Side-chain swaps in a minibinder against an Oscillospiraceae antitoxin

The starting design is a 78-residue minibinder that rests its second and third helices on a mostly helical patch of its target, an antitoxin Xre/MbcA/ParS-like toxin-binding domain-containing protein from Oscillospiraceae.

Target sequence: MKKSEFKAKVYELFDTDIEGMTHEEKVQYIEKLVFDYQRDRDDLREKPNSGKPWKDAELMLILNDASTVANCVKFAKIFGRGYGSIEQIYRWASTPQKSIKGRRETDAFIEQIKRIAKELGRRA

Starting design: LSRRNFASLREEVDFRVDEAARASERGGDRARQSALVPVVLVVKRYASYETAAELAELLDAGDLDRLSRYLREVARSQ

Here is the predicted structure of the unmutated complex.
Amino acid sequence: MKKSEFKAKVYELFDTDIEGMTHEEKVQYIEKLVFDYQRDRDDLREKPNSGKPWKDAELMLILNDASTVANCVKFAKIFGRGYGSIEQIYRWASTPQKSIKGRRETDAFIEQIKRIAKELGRRA
Amino acid sequence: LSRRNFASLREEVDFRVDEAARASERGGDRARQSALVPVVLVVKRYASYETAAELAELLDAGDLDRLSRYLREVARSQ
């Protein structure tokens, strides 16, 4: 399919009314769907830094922002990592230390996340 | 990050980069680095993924003067 044909189909769909939505709400929903699609198709994207250690500055940027799907998609692209890796950073940062058990209790990555989160004033 | 209404991205970045430099006077490079993190986050909303990655690299390297200059340049191009 050519780019112009694809655009025409997309605009046709965008022009469809969505039950219970204003135009502005529909536009916001479309924006959300674009990020949801990227999350759901994250395996199609190259991840050149997958498996490498995280830098403190990378964690400072991630943890000083909100844990939204959009931010997880964006940081995954910026840092060359998987969507799930960004989501997990937010999840560990918000998990109380008491809830972390077994091998994860002394995990160096989790300790790094907790250290950075404390420096930013987030709850451990 | 102090809550202010700025007329433009350039005005916000100029103010906050100067604010980070003042934070350095009391807390050194670590304080300046921490103060620049929110500025990088604001700028990345408008920048390409490549530019955002470059900002993050400068932040990590601790080249805070170069980071500050690049933040202003990116903001001016928006």

On binder helix 2, Val37, Val40 and Leu41 gather around the target's Leu61, while Arg30 and Lys44 form salt bridges with the target's Glu119 and Asp65, respectively. On helix 3, Tyr49 and Ala52 meet target Ile78, Ala56 meets target Phe79, and Leu59 and Asp60 lie against target Ala57.

All structures and binding changes here are computed predictions, not laboratory observations. Each variant makes one swap in the current lead, the best binder so far.

Q: If S34R goes into the binder, is the complex predicted to be more or less stable?

A: Much more stable. Ser34, on helix 2, only grazes the target's Met60. Arginine packs against target Met60 and Glu119 and forms a salt bridge with the latter. Its longer reach may be what helps, though this swap cannot separate length from charge. The variant becomes the current lead.

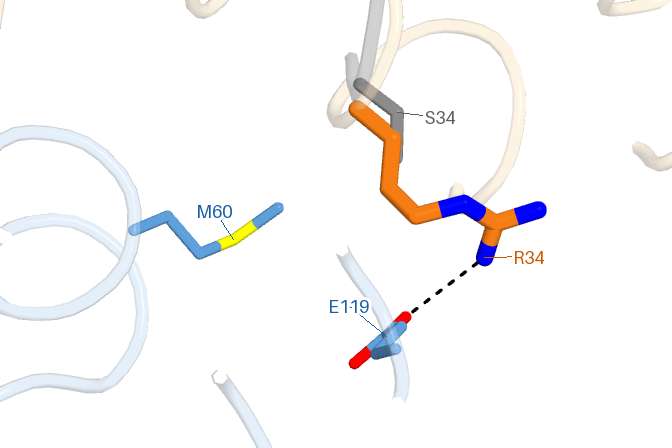
S34R beside target Met60 and Glu119, with the old side chain in gray, the new one in orange and target residues in blue. Each close-up shows one of several predicted models, with close polar atoms joined by dashes; the text counts only contacts that most of the models share.

Q: Which word fits the R30Y variant's predicted binding: stronger or weaker?

A: Far weaker. In the current lead, Arg30 on helix 2 pairs with the target's Asp56 and Glu119, despite the like charge of target Arg115 nearby. Tyrosine cannot form those salt bridges, which may matter, but the variant has no reliable modelled position to inspect.

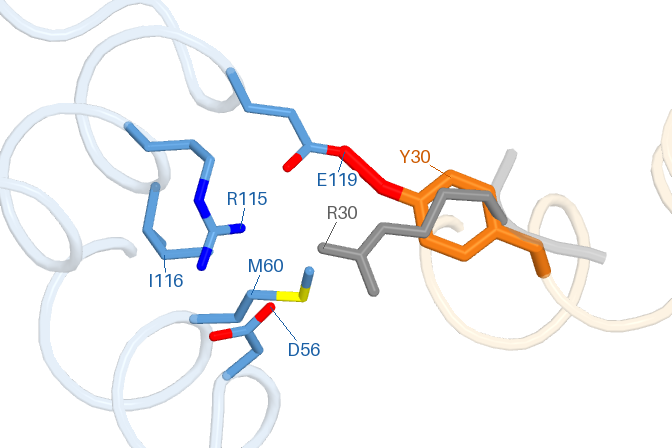
R30Y with target Asp56, Met60, Arg115, Ile116 and Glu119.

Q: Is predicted binding increased, decreased or unchanged by L41Y?

A: Greatly decreased. Leu41 sits on helix 2 in the middle of the interface, against the target's Leu61, Asn64, Asp65 and Phe75. With tyrosine, the binder cannot be placed with confidence. A larger ring with a polar tip probably suits this space poorly.

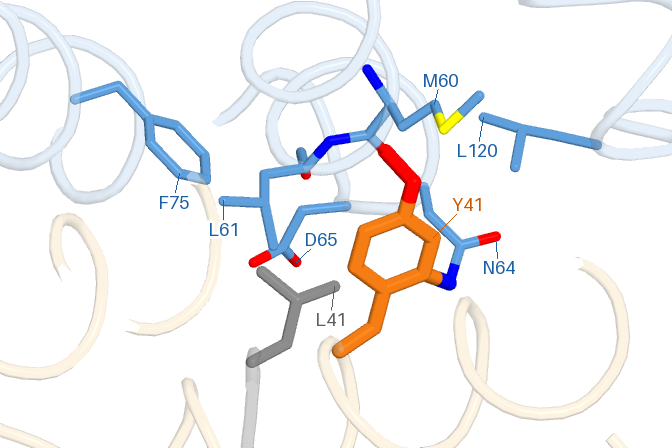
L41Y among target residues including Leu61, Asn64, Asp65 and Phe75.

Q: Is L41H expected to leave binding intact?

A: No, it impairs it severely. Histidine is closer to leucine in size, yet it too leaves the binder's placement uncertain. This suggests that the spot by target Leu61 and Phe75 prefers leucine's branched, nonpolar shape to a flat, polar ring.

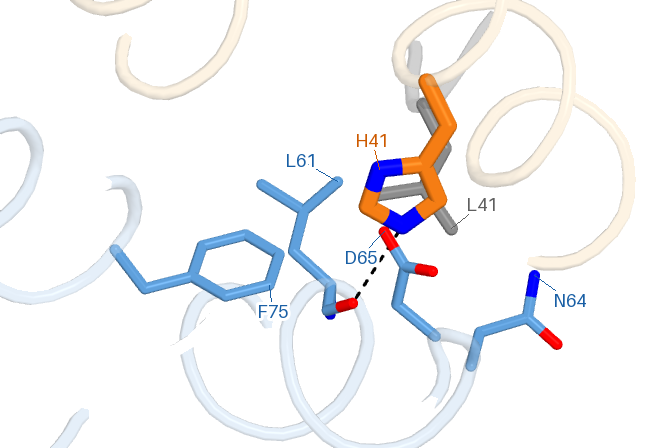
L41H with target Leu61, Asn64, Asp65 and Phe75.

Q: How would you describe the predicted impact of Y49N on binding?

A: Positive, most likely. Tyr49 on helix 3 touches the target's Lys74, Lys77 and Ile78, and the smaller asparagine keeps only Ile78. Binder Arg30 also loses its bridge to target Asp56, and binder Arg34 its contact with target Met60. These losses do not explain the gain. Asn49 joins Arg34 in the current lead.

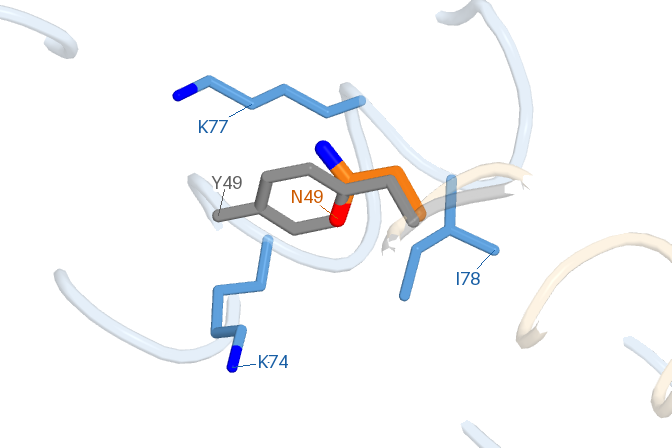
Y49N with target Lys74, Lys77 and Ile78.

Q: If L41H goes into this updated lead, is the modelled complex more or less stable?

A: Much less stable. Once again, giving up leucine's packing against target Leu61, Asn64, Asp65 and Phe75 yields no trustworthy arrangement. The change on helix 3 does not make histidine acceptable here.

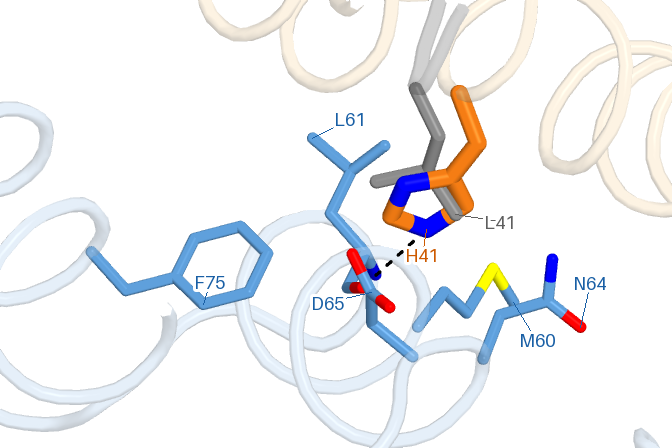
L41H with target Met60, Leu61, Asn64, Asp65 and Phe75.

Q: Pick the word for the A52V variant's computed binding: stronger or weaker?

A: Stronger. Both alanine and valine at this helix 3 position rest on the target's Ile78, and valine's two extra methyl groups may fit that nonpolar neighbor more snugly. Binder Lys44 also gains a hydrogen bond to target Asn71. Val52 is carried forward.

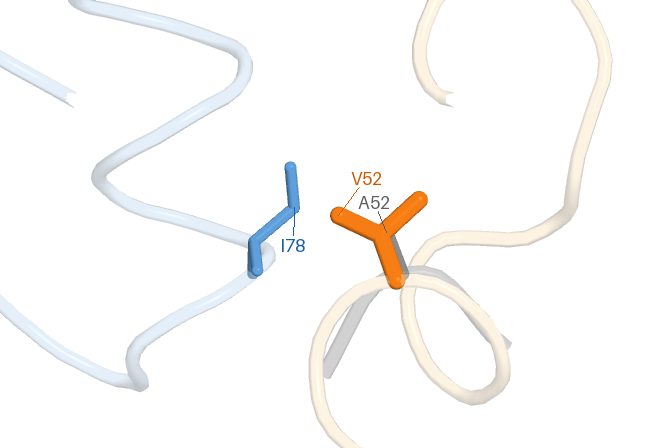
A52V beside target Ile78.

Q: Would you class predicted binding after D60E as increased, decreased or unchanged?

A: Essentially unchanged. Glutamate keeps Asp60's contacts from helix 3 to target Lys55 and Ala57 and adds hydrogen bonds to the target backbone at Asp56 and Ala57. However, binder Glu57 comes near the like-charged target Glu58, and binder Arg34 lets go of target Glu119. Gains and losses may cancel, and the current lead keeps Asp60.

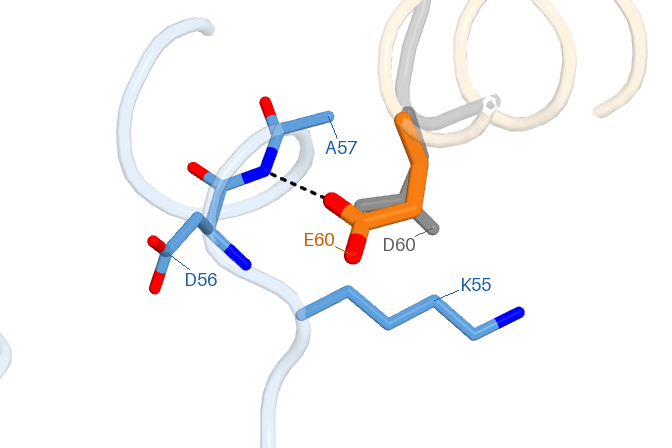
D60E with target Lys55, Asp56 and Ala57.

Q: Does V37F leave predicted binding intact?

A: No, it impairs it. Phenylalanine touches the same target residues as Val37 on helix 2: Met60, Leu61 and Asn64. But binder Arg30 and Arg34 both lose their bridges to target Glu119, and binder Glu57 nears target Glu58. The bulky ring may be accommodated at the expense of the surrounding fit.

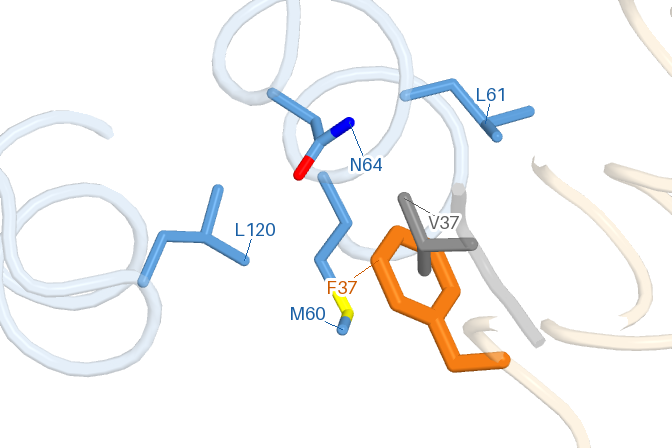
V37F with target Met60, Leu61, Asn64 and Leu120.

Q: What impact is P38R expected to have on binding?

A: Negligible, most likely. Pro38 on helix 2 only brushes the target's Asn64, and arginine does no more, so the position seems peripheral. Binder Arg34 loses its hold on target Glu119 at no evident cost. The swap is not kept.

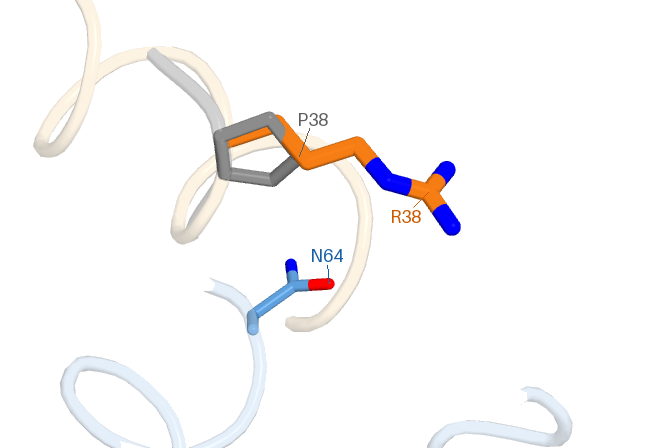
P38R beside target Asn64.

Q: With V37M in the binder, is the computed complex more or less stable?

A: Much less stable. Val37 contacts target Met60, Leu61 and Asn64, whereas methionine reaches only Met60, and both salt bridges to target Glu119 disappear. Being nonpolar is apparently not enough: a long, flexible chain seems a poor substitute for valine's compact branch.

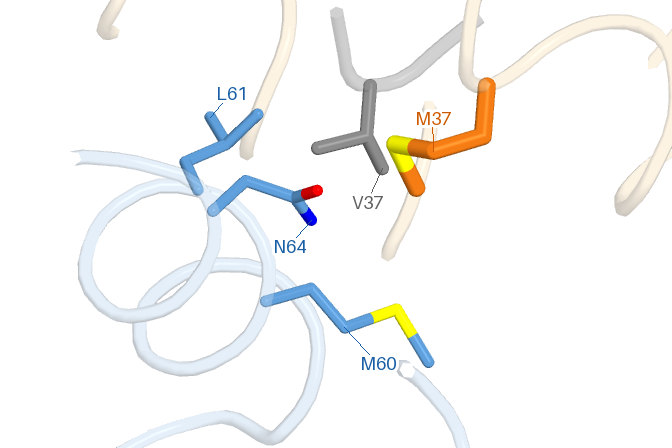
V37M with target Met60, Leu61 and Asn64.

Q: Is predicted binding stronger or weaker with L41Y, now that Asn49 and Val52 are in place?

A: Far weaker. This time tyrosine can be placed, keeping leucine's neighbors and hydrogen bonding to the backbone of target Leu61. Binder Asp60 gains bonds to the target backbone too, but binder Val37 loses target Met60, and binder Arg34 loses target Glu119. Extra hydrogen bonds appear unable to repay disturbed central packing.

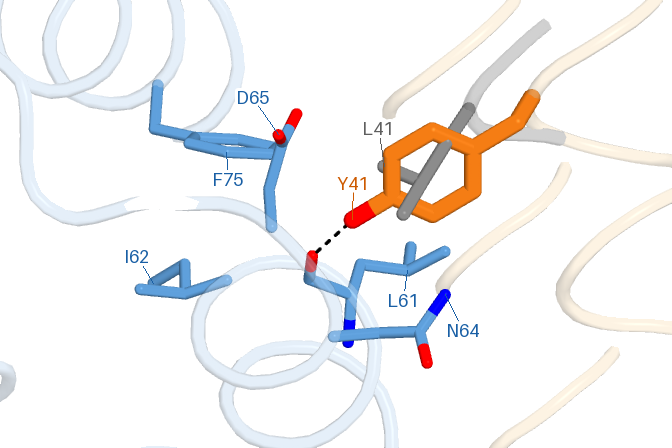
L41Y with target Leu61, Ile62, Asn64, Asp65 and Phe75.

Q: Is modelled binding increased, decreased or unchanged by D60Y?

A: Sharply decreased. Asp60 lies against target Lys55 and Ala57. Tyrosine leaves Lys55, hydrogen bonds to target Asp56 and spreads across target Ala57, Met60 and Ile116, while both bridges to target Glu119 break. Since glutamate is tolerated, this position may prefer an acid near the target's lysine, or lack room for a ring.

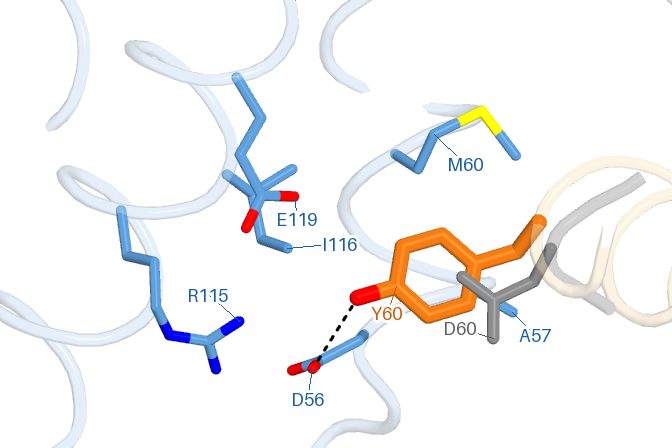
D60Y, with the old binder overlaid on the new pose, near target residues including Asp56, Ala57, Met60 and Ile116.

Q: Is binding predicted to stay intact with V37E?

A: No, it weakens. Of valine's target partners, glutamate keeps Met60 and loses Leu61 and Asn64. The binder shifts, both bridges to target Glu119 go, and binder Glu57 approaches target Glu58. A charge is probably costly to bury against this largely nonpolar patch.

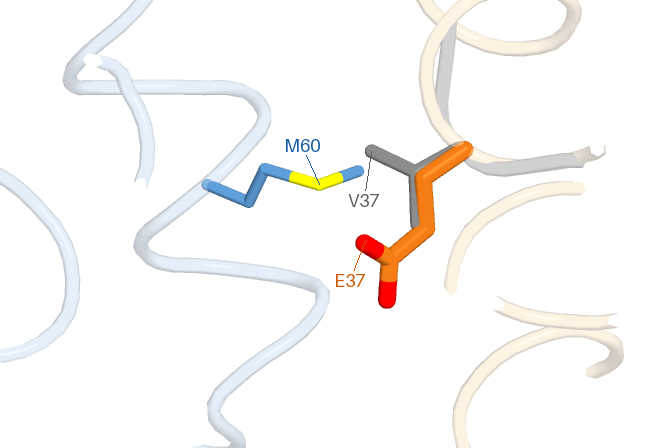
V37E beside target Met60, with the old binder overlaid on the new pose.

Q: How would you describe the computed effect of Q33I on binding?

A: Negligible, most likely. Glutamine and isoleucine both lean on target Met60 from helix 2. Binder Arg30 and Arg34 lose their bridges to target Glu119 here too, which suggests that this loss alone does not explain the setbacks in other variants. The current lead keeps Gln33.

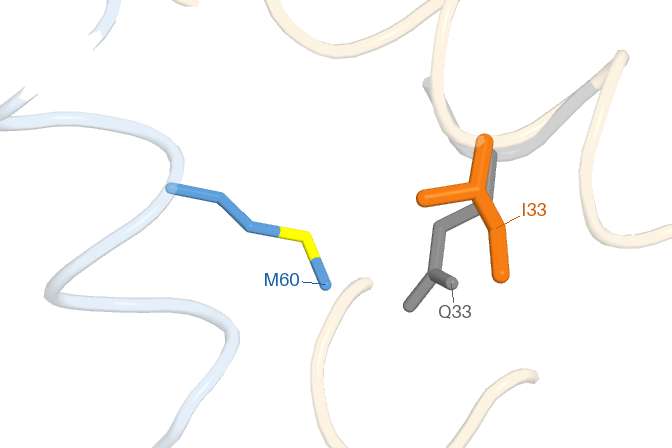
Q33I beside target Met60.

Q: If Q33R goes in instead, is the complex expected to be more or less stable?

A: Much less stable. Arginine gives up glutamine's contact with target Met60 and finds no lasting partner. The binder moves, losing its bridges to target Glu119, although its Asp60 gains one to target Lys55. With glutamine and isoleucine both accepted, a long, charged side chain beside Met60 is the likely problem.

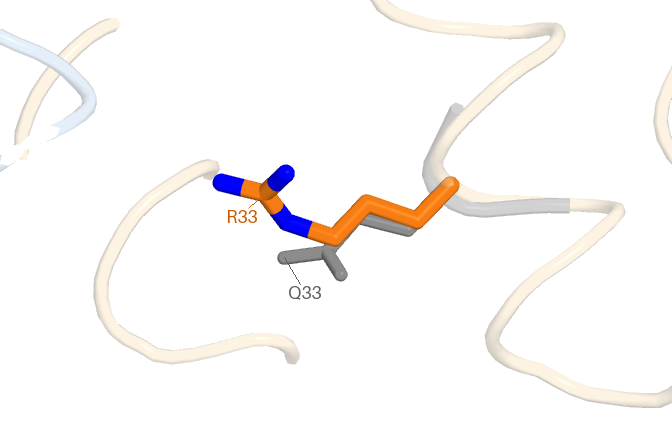
Q33R, with the old binder overlaid on the new pose and no target residue close enough to draw.

Q: Which describes the R34Q variant's predicted binding: stronger or weaker?

A: Neither; about equal. Arg34 packs and pairs with target Glu119, while glutamine only skims target Met60 and Glu119. The salt bridge therefore looks dispensable in this lead. Both residues are longer than serine and more at home in a helix, which may better explain the earlier gain. Arg34 stays.

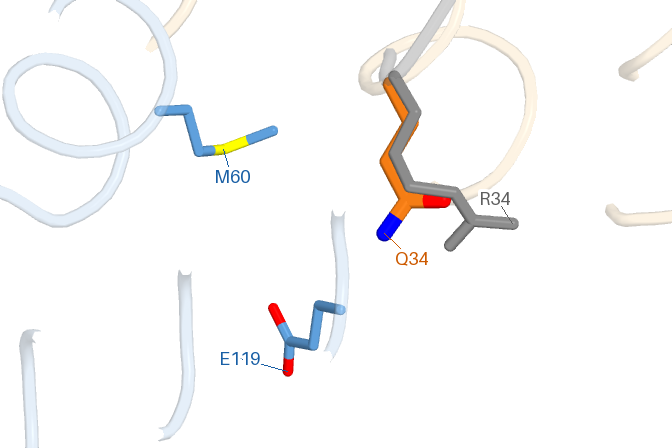
R34Q with target Met60 and Glu119.

Q: Would you class expected binding after V37R as increased, decreased or unchanged?

A: Greatly decreased. Arginine keeps valine's contact with target Met60 but loses Leu61 and Asn64. The binder shifts, and Arg37 pairs with target Glu119 in place of binder Arg30 and Arg34. That new bridge seemingly cannot replace valine's close fit.

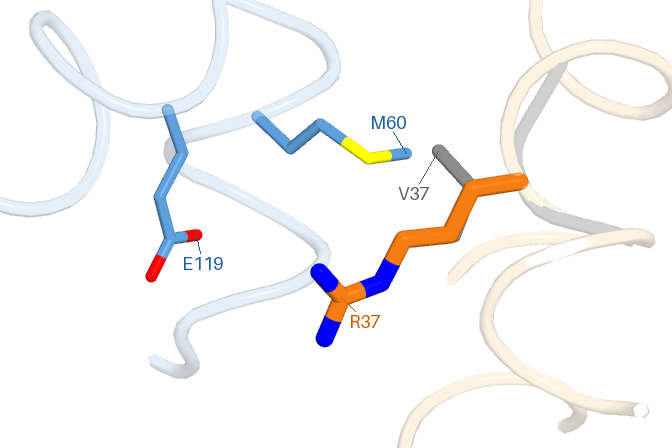
V37R near target Met60 and Glu119, with the old binder overlaid on the new pose.

The best design overall carries S34R, Y49N and A52V. It is predicted to bind far better than the start, with a confidently modelled interface.

Final design: LSRRNFASLREEVDFRVDEAARASERGGDRARQRALVPVVLVVKRYASNETVAELAELLDAGDLDRLSRYLREVARSQ

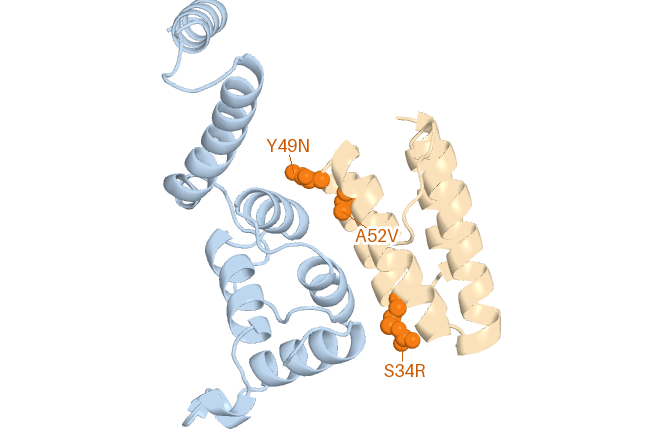
The whole final complex, with the target in pale blue, the binder in pale orange and the side chains changed by S34R, Y49N and A52V as orange spheres.

Against this target, the predictions favor a branched, nonpolar core on binder helix 2: Val37 against target Met60, Leu61 and Asn64, and Leu41 reaching across to target Asp65 and Phe75. Binder Val40, Lys44, Ala56 and Leu59 also line the interface, though no variant tests them. Around the core, they favor arginine at binder position 30 near target Glu119, a long polar residue at 34, an uncharged one at 33 and an acid at 60. Facing target Ile78, they prefer asparagine to tyrosine at 49 and valine to alanine at 52.

The predictions argue against polar rings at binder position 41, larger or charged residues at 37, arginine at 33 and tyrosine at 30 or 60. Above all, they favor preserving the fit of Val37 and Leu41 over adding a hydrogen bond or salt bridge at its expense.